# Substitutions in a nanobody against a fungal cupin protein

The starting design was a 117-residue nanobody (VHH) modelled against an (S)-ureidoglycine aminohydrolase cupin domain-containing protein from Sordariomycetes, or possibly one domain of it. All structures and effects described here are computer predictions, not measurements, and real binding may differ.

Target sequence: MVFETRPRSDVFKVDATPGVPHVWYTEIFGSPATDSIKNPLTAAYLRIDKGPPVSPPVYAFDEAGIVIEGEVNFTDEAGNFATLYKGDTFLIRRGSKMIVSSNRHGVIFKCETQFMGQEIEVKVLGKSNL

Starting nanobody: QVQLQESGGGLVQPGGSLRLSCAASGFTDSIHIMRWYRQAPGEEREFVAFIDVKFDITNYADSVKGRFTISRDNGKNTLYLQMNSLKPEDTAVYFCVAVTTSSEQSWGQGTQVTVSS

A model of the two together, with the target as the first chain:
Amino acid sequence: MVFETRPRSDVFKVDATPGVPHVWYTEIFGSPATDSIKNPLTAAYLRIDKGPPVSPPVYAFDEAGIVIEGEVNFTDEAGNFATLYKGDTFLIRRGSKMIVSSNRHGVIFKCETQFMGQEIEVKVLGKSNL
Amino acid sequence: QVQLQESGGGLVQPGGSLRLSCAASGFTDSIHIMRWYRQAPGEEREFVAFIDVKFDITNYADSVKGRFTISRDNGKNTLYLQMNSLKPEDTAVYFCVAVTTSSEQSWGQGTQVTVSS
């Protein structure tokens, strides 16, 4: 087929992120790491419940997305802050270091300019610095 | 709605220390993030440090890491910047900034720091 679909109900049947029990990350579809292409794309869902802020590694790719449920807080390295609600969109450029949280519950659909299957170690923040 | 007043600036020799304070008043319960910025003459404002008031998450500009420490009084509306190992390049007006949960910013009037022999 020249296109792919995934039912929403199947996407959240995953274990929480190891060491981060309030965050779920599910790759939906995208460019397999075995392909030799210049412009990879990976679509994913992220769910984050109320809890301590988390920080992914410095972004090695660009990411654009939309909040599809609830609310998500973003904070950057300089303390710029926004809360995004259902329907709000975002762009995070490569080289960014981000802090992500929710006051309640949030679900993001996002596209990343990278291949599928990349392990991403997310750090739980609290008493630690960036 | 949030008012900020900086203090603690002054003249100090290279290698010296200063502690800046920022007192917040008004609608202080809405404050989510507090920051220090600085501006040298003829230059754009430069980020120095921030602190998240709920989780005490901090970050610093690379130029001040290991020399400056941002902190807050628990349960109080006072922000601090401990500045150690000061260099002539740290000479600037230092501004306190409060960012509310609705992303509105309030700026203090600034306090002058001068590092000179």

Numbering is sequential along each chain, with no antibody scheme applied.

The nanobody sat across a strand and turn spanning target T75 to F81. Its CDR1 residues H32 and I33 lay against F81, framework F47 covered A78, and R35, F50, N59 and S103 met the same stretch. CDR2 also reached the target's P52–P53 loop and its C-terminal tail, L125 to L130. Each new design was built on the current lead, the best so far, and compared with it.

## CDR2 and the target's tail

The first substitution was I57L, at a side chain resting against target P53 and L125. It was expected to reduce affinity. The model could not place this design reliably, so its contacts offered no explanation, though leucine's different branching may have suited the site less well.

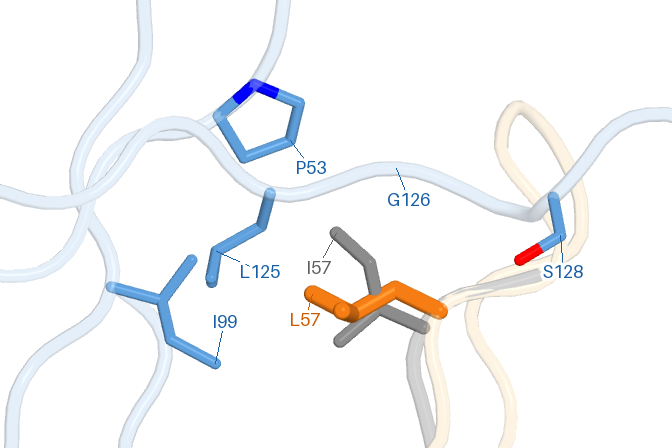
I57L beside target P53, I99 and L125, with the old side chain gray, the new one orange and target residues blue. Each close-up shows one of several predicted models, with close polar atoms joined by dashes; the text goes by what most predictions agree on, which may be fewer bonds.

T58Q replaced a threonine that hydrogen-bonded to target N129 and paired its backbone with L130. Predicted affinity hardly moved. Glutamine lost the N129 bond but made backbone hydrogen bonds with both S128 and L130, perhaps an even trade.

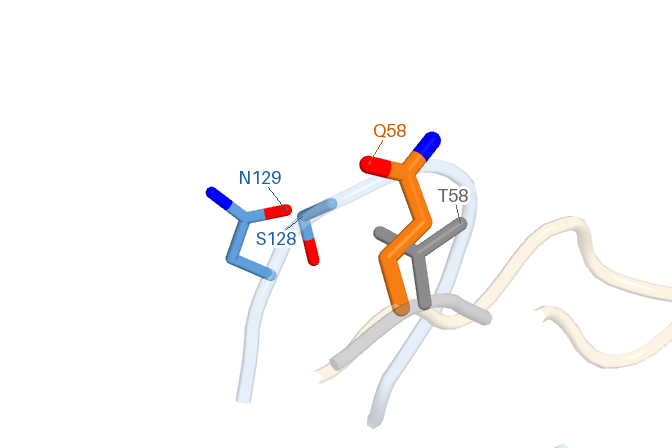
T58Q with target S128 and N129.

## The strand around N80 and F81

In CDR3, S103L removed a hydroxyl from a residue hydrogen-bonded to the backbone of target F81. A large reduction in affinity was expected. No dependable binding arrangement emerged, but leucine's side chain cannot hydrogen-bond and may have left that backbone without a partner.

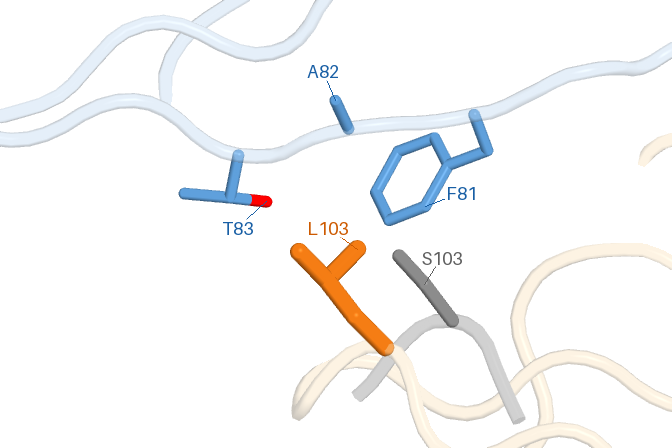
S103L near target F81, A82 and T83.

R35K changed a CDR1 arginine that touched target G79 and hydrogen-bonded to N80 and the A78 backbone. This design was expected to enhance affinity and became the current lead. Lysine kept those interactions and added a hydrogen bond to the G79 backbone. Its compact charged tip probably fitted the turn's carbonyls better than arginine's broad, flat group.

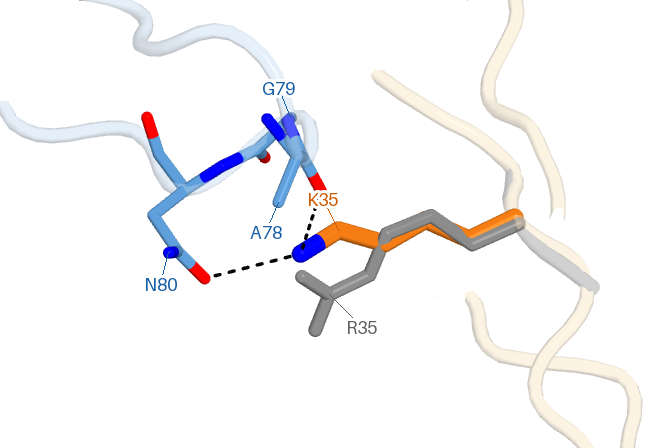
R35K at target A78, G79 and N80.

## CDR2 and CDR3 across the site

The next design combined I57S, at the contact with target P53 and L125, and V99L, at a CDR3 residue that only grazed F81. Together they were expected to reduce affinity sharply. The predicted complex was too uncertain to interpret. Losing hydrophobic bulk at 57 was a plausible cause, but the two substitutions could not be separated.

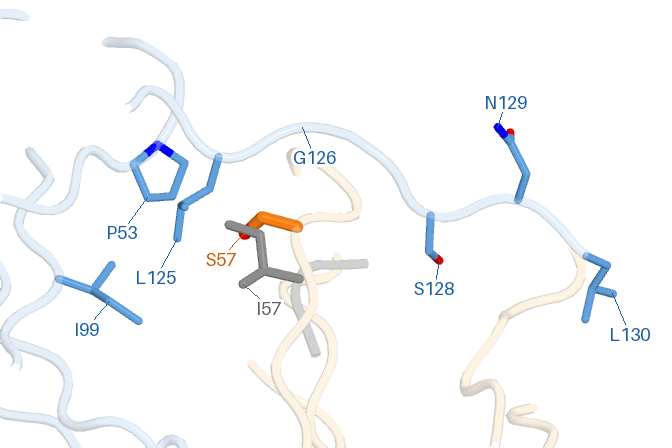
I57S among target P53, I99, L125 and neighbouring tail residues.

S103N put an amide in place of the serine bonded to the target's F81 backbone. Expected affinity stayed about the same, and the lead was retained. Asparagine preserved the bond and leaned against F81, although binder K35 lost its bond to G79. Taken with the leucine result, this suggested that position 103 needed a hydrogen-bonding side chain.

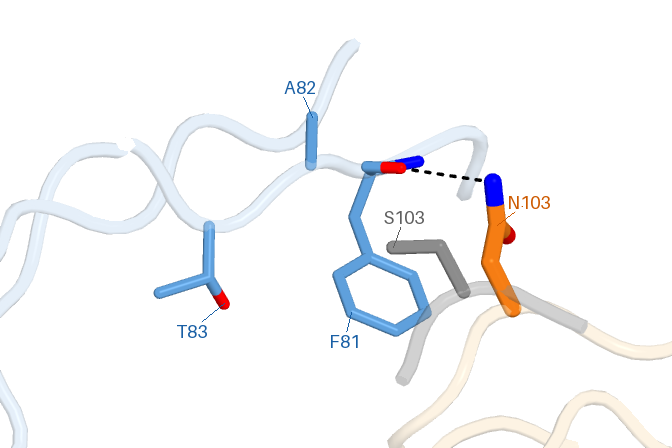
S103N alongside target F81, A82 and T83.

T58W followed. In the current lead, T58 made only light contact with target S128, N129 and L130. The substitution was expected to enhance affinity, and it was carried forward with K35. Tryptophan lay along K127, S128 and N129, while its backbone paired with S128 and L130. Glutamine had made the same backbone bonds without benefit, so the ring's broad surface was the likelier source of the gain.

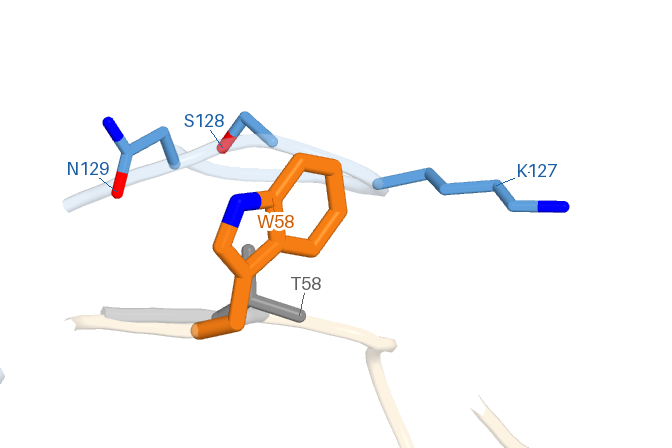
T58W against target K127, S128 and N129.

## The turn from E77 to G79

F50P and T100V were made together. Binder F50 covered target T75, E77, A78 and G79, whereas T100 just brushed F81. The pair lowered expected affinity. Proline reached only A78 and G79, and V100 remained peripheral. Binder S102 gained contact with A82, but K35 lost its bonds to A78 and N80 and its packing against G79. Removing the aromatic ring may have unsettled this patch, though neither substitution was tested alone.

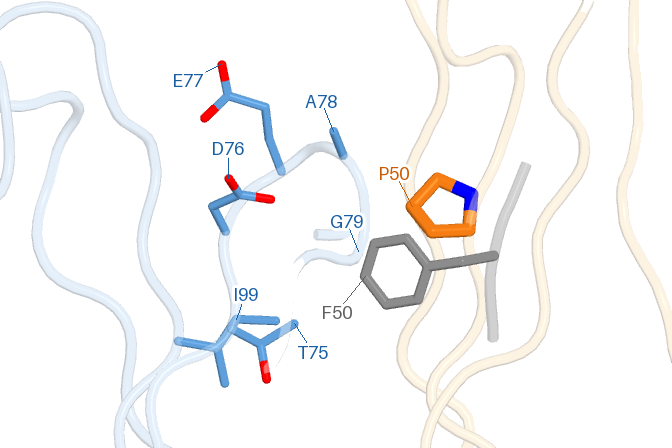
F50P facing target T75 through G79 and I99.

N59D altered an asparagine that hydrogen-bonded to the backbone of target E77 and touched L130. Affinity was expected to fall steeply. Aspartate still touched L130, but the E77 bond disappeared, as did the backbone bond between binder W58 and target S128. Aspartate's side chain cannot donate a hydrogen bond as an amide does, and its negative charge was probably unwelcome near E77.

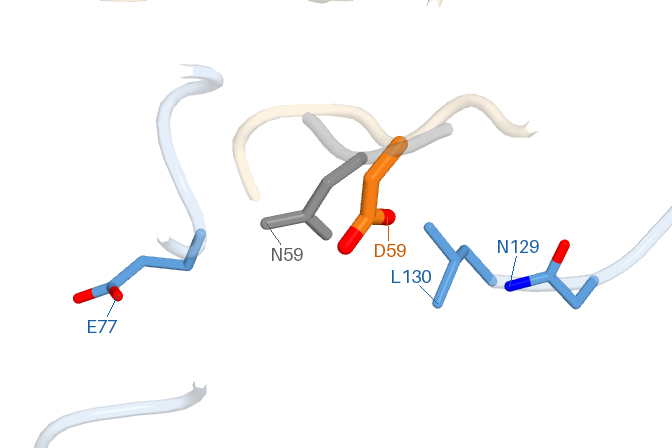
N59D with target E77, N129 and L130.

## The proline loop and the adjoining tail

Another design paired F55S, at a ring lying against target P53, with T100R, at the fringe of F81. The prediction was for greatly reduced affinity. Serine only skimmed P53, G126 and K127, arginine made little contact with F81, and binder D56 lost its backbone bond to S128. Aromatic rings stack well on proline, so losing F55 was a likely cause, although R100 may have contributed.

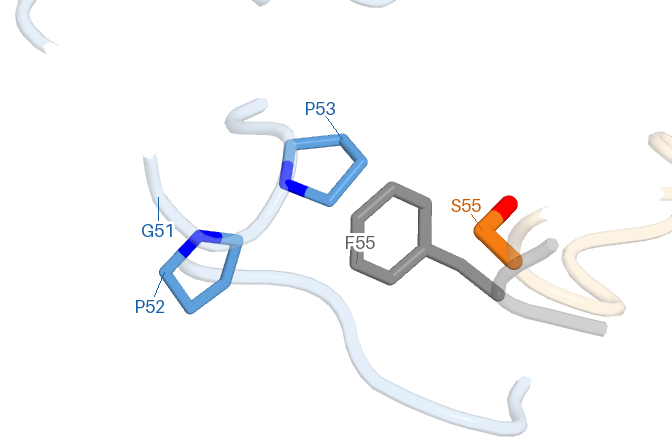
F55S near target G51, P52 and P53.

W58R exchanged the tryptophan lying along target K127 to N129 for arginine. This was expected to reduce affinity. The backbone bonds to S128 and L130 vanished, leaving faint contact with N129 and L130. A flexible, positive side chain was probably a poor replacement for a flat ring beside the positive K127.

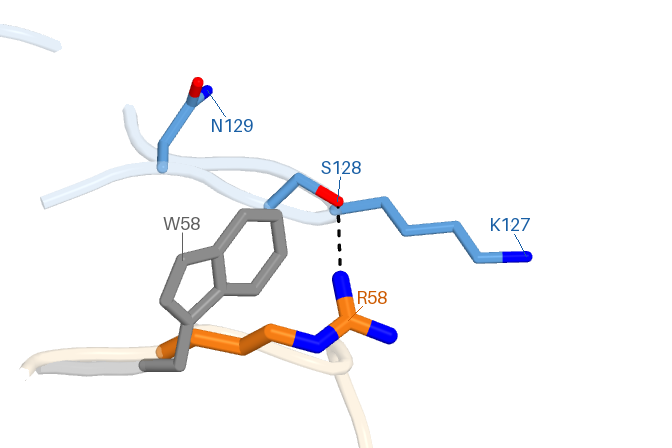
W58R beside target K127, S128 and N129.

F55W, at the P53 contact, came with T101Q, at a CDR3 residue that scarcely reached target F81 and T83. Expected affinity rose, and both substitutions entered the current lead. Tryptophan spread over G51, P52 and P53 and formed a backbone hydrogen bond with K127, while Q101 stayed marginal. The larger ring was the more apparent explanation, but no design isolated it.

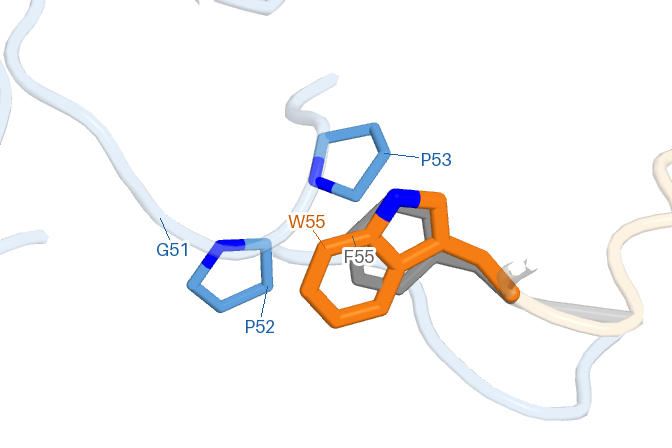
F55W over target G51, P52 and P53.

D56E lengthened an acidic residue that touched target K127 and paired its backbone with S128. With predicted affinity essentially unchanged, the lead kept D56. Glutamate preserved those contacts and added a salt bridge to K127, and binder I57 gained contact with L130. Exposed salt bridges often yield little because water competes for both charges, which may have applied here.

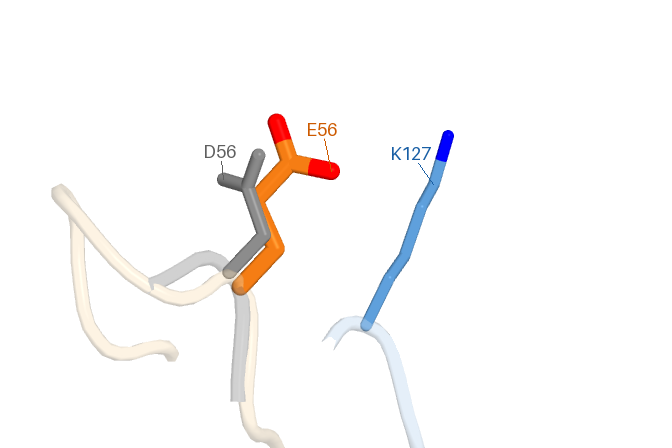
D56E with target K127.

## The hydrophobic patch at P53 and L125

I57L was tried again, now between W55 and W58, where isoleucine still contacted target P53 and L125. It was expected to reduce affinity substantially. Leucine touched both residues and also target I99, but binder D56 lost its backbone bond to S128 and W58 lost contact with K127. The altered shape apparently disturbed how its neighbours lay along the tail.

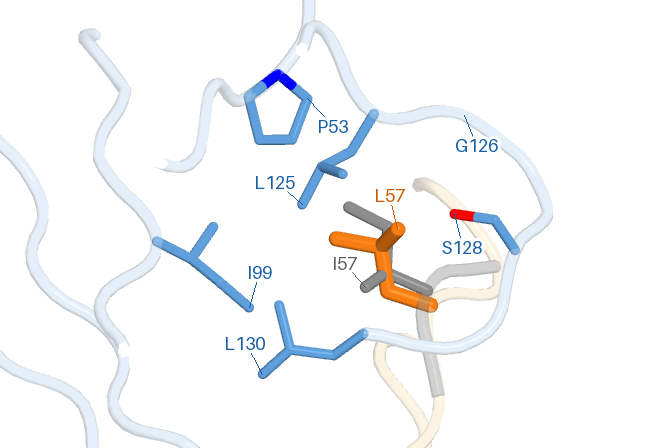
I57L among target P53, I99, L125 and nearby tail residues.

I57T kept isoleucine's branching near the backbone but made the residue facing target P53 and L125 smaller and polar. Reduced affinity was expected. Threonine retained L125 and hydrogen-bonded to the G126 backbone, and binder W55 also reached G126. However, the P53 contact and the D56–S128 bond were lost, and binder K54 came near the similarly charged target K50. The site seemed to require both isoleucine's shape and its hydrophobic bulk.

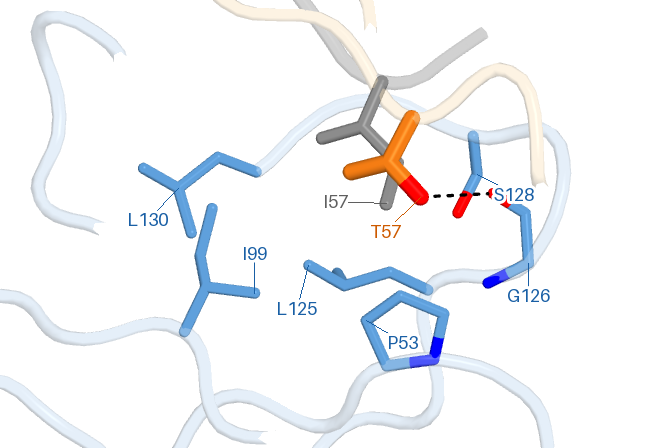
I57T with target P53, I99, L125 and G126.

## The resulting complex

The best design carried R35K, F55W, T58W and T101Q. It was expected to have much higher affinity than the starting nanobody, although its interface was predicted with only moderate confidence.

Final nanobody: QVQLQESGGGLVQPGGSLRLSCAASGFTDSIHIMKWYRQAPGEEREFVAFIDVKWDIWNYADSVKGRFTISRDNGKNTLYLQMNSLKPEDTAVYFCVAVTQSSEQSWGQGTQVTVSS

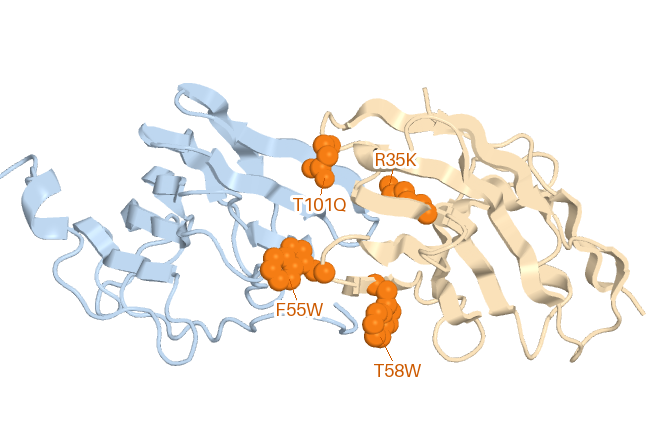
The whole final complex, with the target pale blue, the nanobody pale orange and side chains that differ from the start as orange spheres.

## What the target asks of a binder

Along target T75 to F81, the predictions favor lysine at binder position 35, a neutral hydrogen-bond donor at 59, and serine or asparagine at 103. H32, I33, F47 and probably F50 supply the surrounding packing, though the first three were never varied.

At the proline loop and tail, the predictions favor tryptophan at 58, isoleucine at 57 and probably a large aromatic at 55, with either aspartate or glutamate at 56. These residues also pair their backbones with the tail at 55, 56 and 58, and several designs with lower predicted affinity lost part of that pairing.

The predictions argue against aspartate at 59, arginine at 58, leucine at 103, and leucine or a small polar residue at 57. Removing the rings at 50 and 55 also looks unfavorable, though that evidence comes only from paired substitutions.